The target is OsmC, a bacterial osmotically inducible protein, and the binder is an 81-residue minibinder.

Target sequence: MVRINLQYEGDLRVRAEHAPSGVTLKTDAPVDNQGKAASFSPTDLVATGLGSCMAASMGIVARREGIDLKGMSIEVNKIMSQDPPRRIDTLEVELKIPTRPDSDKIALLEETALHCPAAKSIHPQIKMKVNFHWGT

Starting binder: QQQSSEGHRHYDLQRDPGESYEDWDAKMFRRLYRVFKRDARRRLHHHHHGSSESLSERVEREVRRRLREFSELYEEIQRNL

The site on the target includes a strand running from K127 to W134, the loop before it, and helical surfaces spanning C53 to E65 and S103 to K120. The binder meets it with one strand and two helices. All structures and binding changes here come from a computational model that scores predicted interfaces, and none is measured. Each trial applies one or more swaps to the incumbent, the best design so far.

## Trial 1: Position 8

What does H8->L do in the binder's strand?

Result: The design scores about level with the incumbent, which stays. H8 hydrogen-bonds to target N131 and rests against H133. Leucine touches both without the hydrogen bond, suggesting that this bond is dispensable.

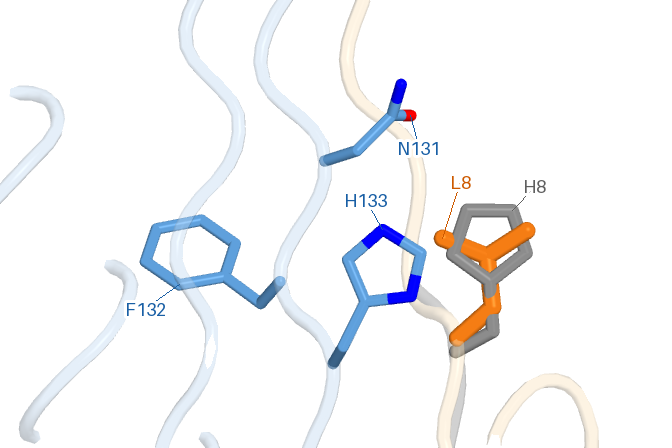
H8->L, with the old side chain gray, the new one orange, and target N131, F132 and H133 blue. Each close-up shows one of several predicted models, with close polar atoms joined by dashes; a bond that most other predictions lack is treated as absent in the text.

## Trial 2: Positions 7 and 70

How does the binder fare with G7->R/F70->K, just before its strand and in its second helix?

Result: It is predicted to bind far worse, and both swaps are dropped. G7 normally makes a backbone hydrogen bond with target W134, and F70 lies against L108. The variant cannot be placed reliably. Losing glycine's flexibility or putting a charge beside leucine could each be responsible.

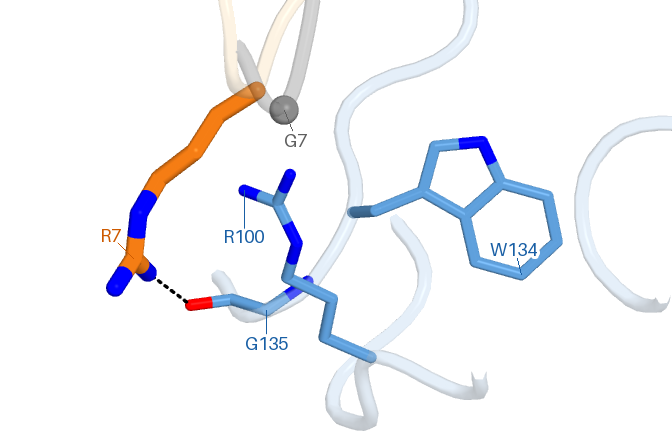
G7->R near target R100, W134 and G135.

## Trial 3: Positions 12 and 77

What follows from D12->P/I77->Q, in the strand and second helix?

Result: The pair is expected to reduce affinity sharply and is discarded. Binder D12 only grazes target M128 and K129, while I77 nestles among S57, I60 and P117. No dependable binding arrangement emerges. Proline may disrupt the strand, and polar glutamine may suit the largely nonpolar patch poorly.

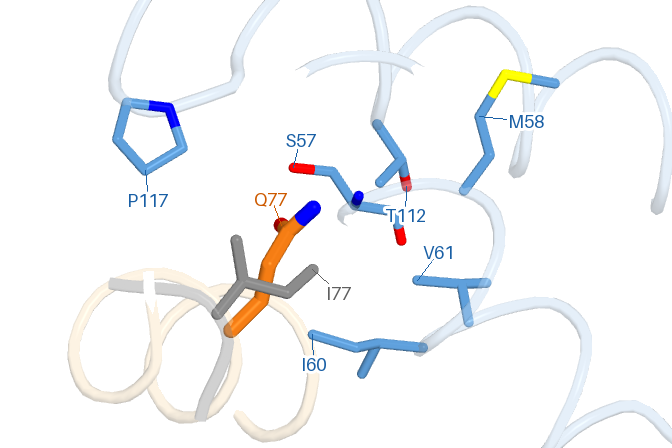
I77->Q among target S57, I60, V61 and P117.

## Trial 4: Positions 9 and 69

How does R9->K/E69->Y compare, again in the strand and second helix?

Result: It scores far below the incumbent and is not kept. Lysine retains arginine's salt bridge to target E110 and backbone bond with F132, trading contact with I106 for F132. Tyrosine, like the glutamate it replaces, hardly reaches target R64. Binder P17 leaves target P124, but other contacts form, and these shifts do not explain so large a fall.

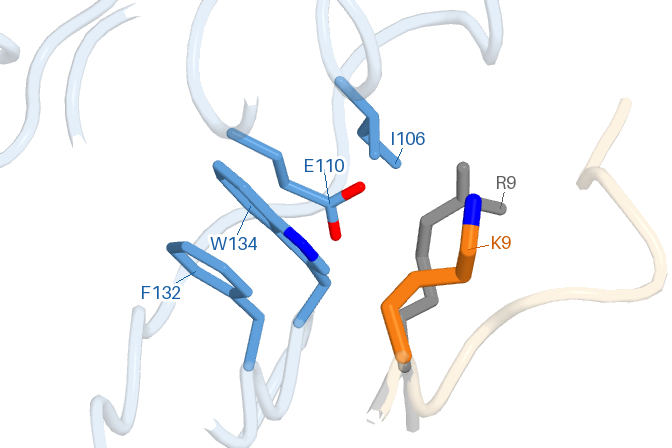
R9->K beside target I106, E110, F132 and W134.

## Trial 5: Position 72

What happens when E72->R reverses a charge on the second helix?

Result: Predicted affinity is essentially unchanged, and the incumbent stands. Neither side chain holds a lasting contact with the target, which probably explains the indifference.

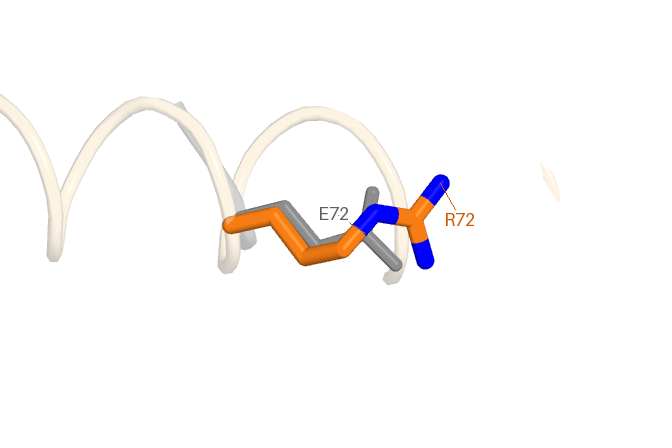
E72->R, with no target residue near enough to draw.

## Trial 6: Positions 12 and 81

What comes of placing aromatics in the strand and at the chain's end with D12->Y/L81->F?

Result: The variant is comparable by the score and is not adopted. Tyrosine lies against target K127 and K129, where aspartate made little contact. Phenylalanine keeps leucine's contacts with target A56 and I60 and exchanges S57 for P117. Binder R15 also gains a backbone bond with target P124. The rings seem to fit without net benefit.

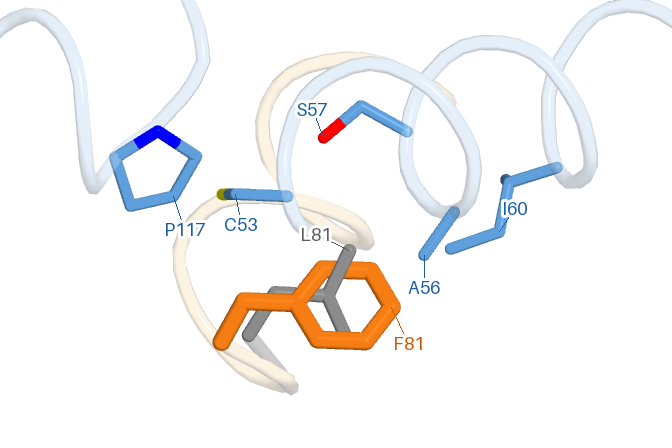
L81->F near target A56, S57, I60 and P117.

## Trial 7: Position 8

How does H8->T affect the strand?

Result: It is predicted to bind about as well, so H8 stays. Threonine still touches target H133 and hydrogen-bonds to it instead of N131. With histidine, leucine and threonine all scoring alike, this position appears permissive.

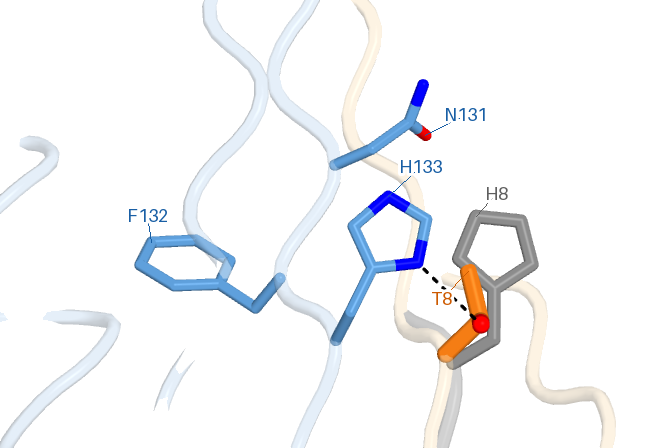
H8->T beside target N131, F132 and H133.

## Trial 8: Positions 39 and 66

What is the effect of D39->P/R66->Y, one swap in each helix?

Result: The design is greatly inferior by the score and is set aside. In the incumbent, D39 sits close to the like-charged target D104, while R66 forms a salt bridge with it. The variant's placement is uncertain. Tyrosine cannot supply that bridge and proline tends to break helices, so either could outweigh relief from the repulsion.

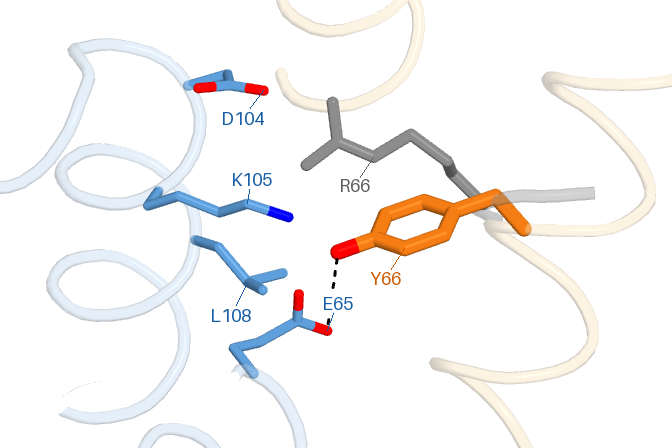
R66->Y near target E65, D104, K105 and L108.

## Trial 9: Positions 21 and 32

How does the first helix respond to Y21->N/L32->F?

Result: The binder is predicted to bind much worse, and neither swap is retained. Y21 ordinarily leans on target K120 and hydrogen-bonds to its backbone, and L32 fits against L108 and E111. No convincing complex is predicted. Asparagine may be too short or phenylalanine too bulky, and this trial cannot separate the two.

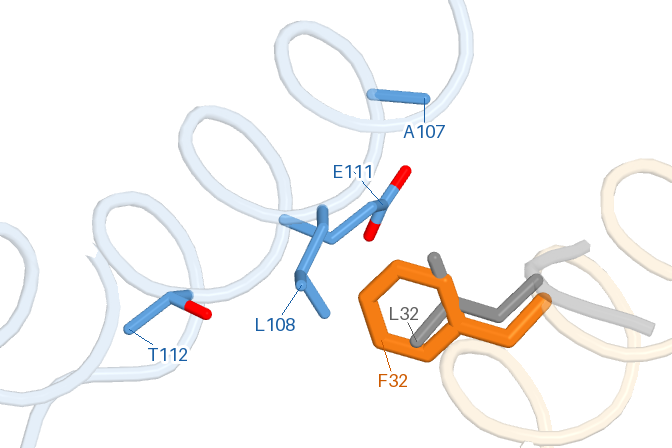
L32->F among target A107, L108, E111 and T112.

## Trial 10: Position 32

What does L32->F do alone?

Result: It is expected to reduce affinity severely, so leucine stays. Again the binder has no reliable placement. This swap is sufficient for a large loss, probably because the space beside target L108 and E111 cannot take a rigid ring. The effect of Y21->N remains unknown.

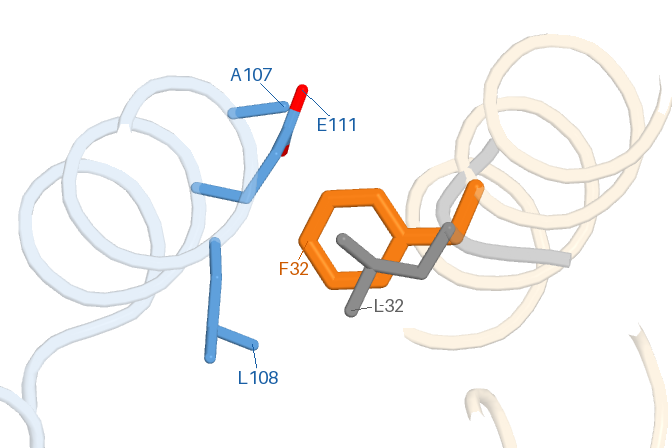
L32->F beside target A107, L108 and E111.

## Trial 11: Positions 12 and 77

Where does D12->S/I77->L rank?

Result: It scores far below the incumbent and is dropped. Serine brushes target M128 and K129 as aspartate did, and leucine keeps isoleucine's partners S57, I60 and P117. Elsewhere, binder L13 loses its packing against target M128, and binder P17 parts from target P124. The strand and following loop may sit less snugly, but neither swap can be singled out.

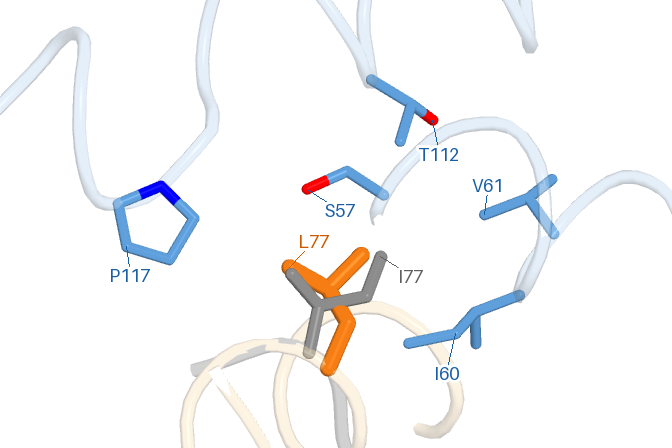
I77->L among target S57, I60, V61 and P117.

## Trial 12: Position 13

What does L13->I do at the end of the strand?

Result: This swap is expected to enhance affinity, and the design becomes the incumbent. Like leucine, isoleucine contacts target L114 and M128 and makes a backbone bond with M128. The gains are next door: binder Q14 now touches target K127, and binder R15 hydrogen-bonds to the backbone of target A119 and K120. Isoleucine branches close to the backbone and favors strands, so it may position the following loop better.

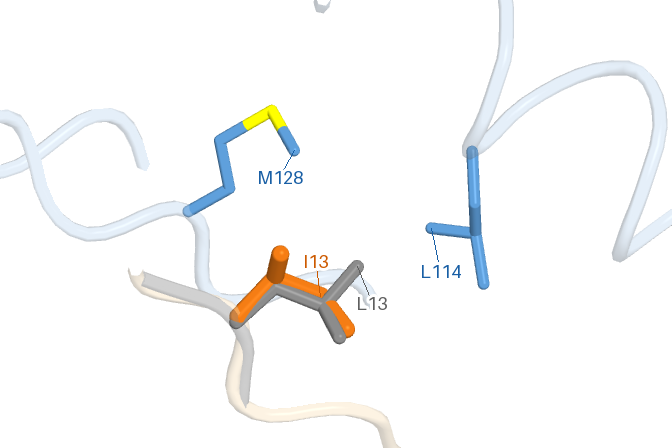
L13->I against target L114 and M128.

## Trial 13: Position 72

How does E72->R fare now that the binder carries I13?

Result: The two designs score about the same, and E72 remains. As before, neither glutamate nor arginine engages the target consistently, so the charge here seems to matter little in this design.

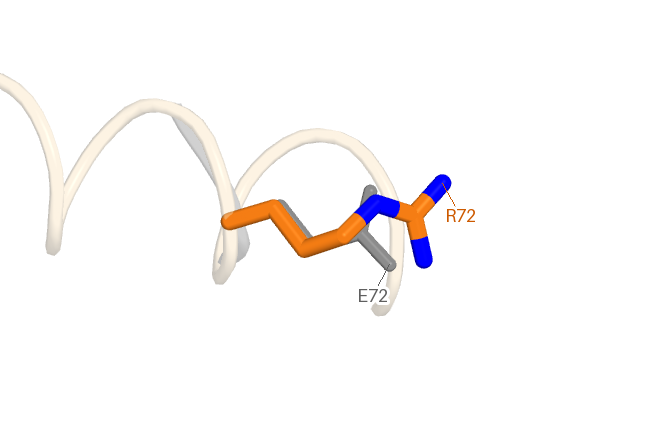
E72->R, with no target residue within drawing range.

## Trial 14: Positions 35 and 77

What results from V35->T/I77->V, one swap in each helix?

Result: The variant is inferior by the score and is not carried forward. V35 sits against target D104 and A107, which the more polar threonine scarcely reaches. At binder position 77, the shorter valine keeps target S57 and I60 but loses P117. Thinner packing at either place could account for the decline.

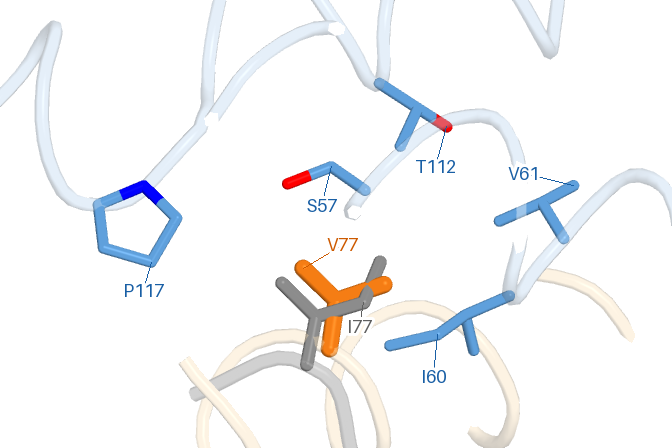
I77->V near target S57, I60, V61 and P117.

## Trial 15: Positions 66 and 77

How does the second helix take R66->P/I77->L?

Result: The design is predicted to bind far worse and is discarded. Its position on the target is unresolved. Proline removes the charge that pairs with target D104 and may kink the helix. Leucine, replacing the isoleucine against target S57, I60 and P117, also featured in an earlier large loss and may contribute.

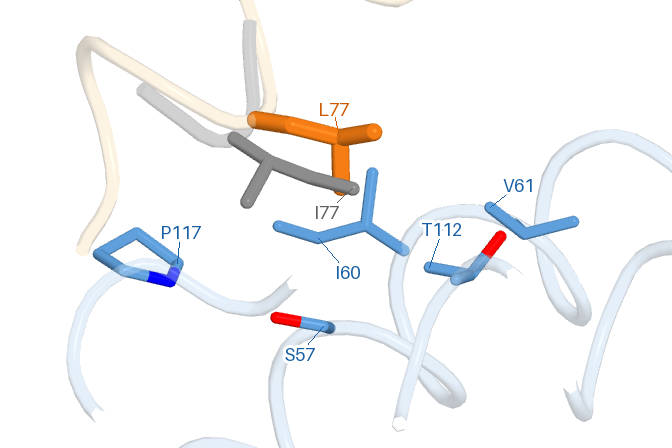
I77->L beside target S57, I60, T112 and P117.

## Trial 16: Positions 70 and 73

What happens when F70->V/L73->F redistributes bulk along the second helix?

Result: Little change in affinity is expected, and the incumbent holds. Valine keeps the contact with target L108. The new phenylalanine retains target V61 and R64 and adds E65 and L108, perhaps compensating for its smaller neighbor. Binder E72 and E76 gain salt bridges to target R64. At target H115, binder W24 gains a hydrogen bond while binder Y74 loses one.

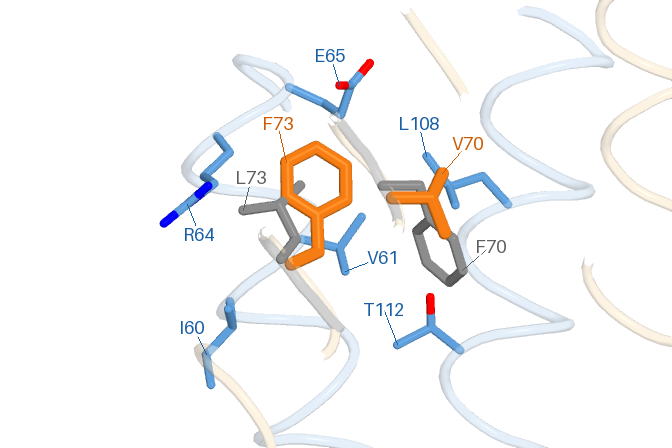
F70->V/L73->F near target V61, R64, E65 and L108.

## Trial 17: Positions 39 and 73

What does D39->A/L73->D do, removing an acid from the first helix and adding one to the second?

Result: The design scores above the incumbent and replaces it. Alanine still touches target D104, without the like-charge repulsion. L73 lay against target V61 and R64, whereas aspartate contacts I60 and forms a salt bridge with R64.

Binder E72 also pairs with target R64, binder R66 with target E65, and binder F70 reaches target V61, although binder R15 loses a backbone bond with target P124. Better charge matching is a plausible cause, but the credit cannot be divided between the swaps.

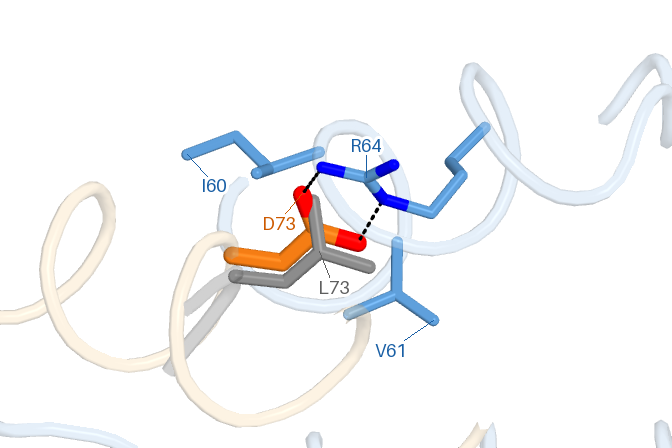
L73->D beside target I60, V61 and R64.

## Trial 18: Position 9

What is the effect of R9->N in the strand?

Result: The design is on a par by the score, so arginine stays. Asparagine replaces the salt bridge to target E110 with a hydrogen bond, loses I106 and preserves the backbone bond with F132. A positive charge appears unnecessary here. That casts suspicion on E69->Y in trial 4, though it does not clear lysine.

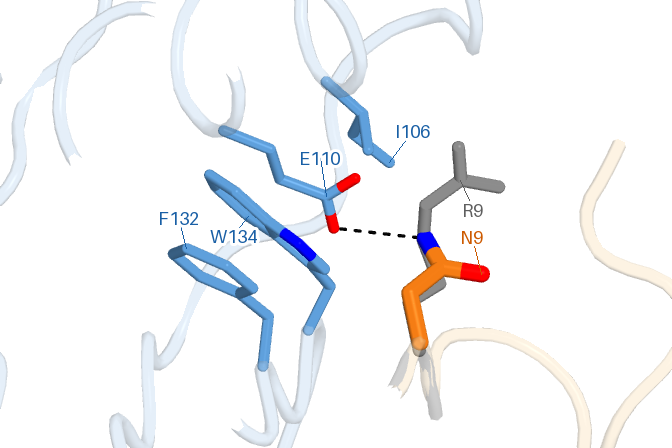
R9->N near target I106, E110, F132 and W134.

## Trial 19: Positions 15 and 78

How does R15->Q/Q78->M fare, in the loop after the strand and in the second helix?

Result: The pair is expected to reduce affinity greatly and is not kept. Glutamine loses arginine's packing and hydrogen bond at target K120, though it still touches P124 and gains a backbone bond there. Methionine settles against target P117, which Q78 only skimmed. Binder P17 also leaves target P124. A loosened loop could explain the loss, but the methionine may share responsibility.

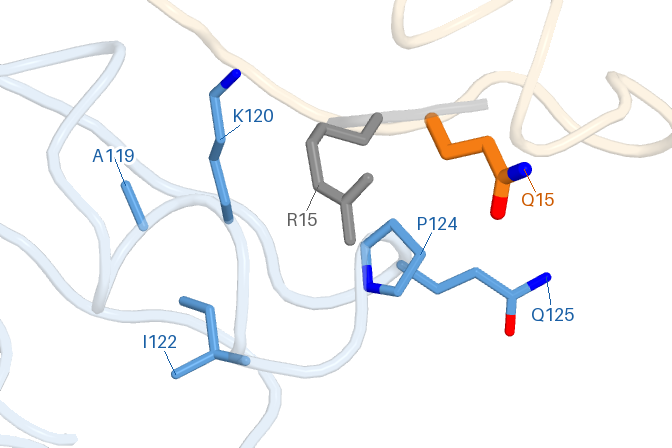
R15->Q near target A119, K120, P124 and Q125.

## What the target wants

The overall best design comes from trial 17. It carries L13->I/D39->A/L73->D and is predicted to bind far better than the starting binder, with a confidently modelled interface.

Final binder: QQQSSEGHRHYDIQRDPGESYEDWDAKMFRRLYRVFKRAARRRLHHHHHGSSESLSERVEREVRRRLREFSEDYEEIQRNL

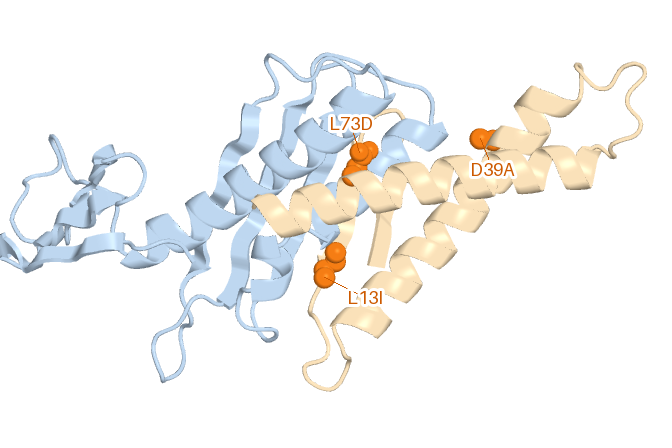
The final complex, with the target pale blue, the binder pale orange and the side chains that differ from the start as orange spheres.

The predictions favor a binder strand paired with the target's, through backbone bonds from binder positions 7, 9, 11 and 13 to target W134, F132, V130 and M128. Isoleucine is preferred to leucine at 13, while positions 8 and 9 accept some variety. In the following loop, R15 and P17 are worth preserving against target K120 and P124.

On the binder's helices, the predictions favor nonpolar side chains of suitable size: L32 and V35 against the target helix bearing A107 and L108, and I77 against target S57, I60 and P117. Every replacement of I77 scores lower, although each comes with a second swap. Binder Y11, W24, M28 and Y74 supply further modelled packing but are untested, as are the salt bridges from binder D25 and R31 to target K120 and E111.

Charges appear best matched to their surroundings, with neutral A39 and positive R66 near target D104, and acidic D73 facing target R64. The clearest thing to avoid is phenylalanine at binder position 32. Prolines within the strand or helices also look risky, as they appear only in pairs predicted to bind far worse.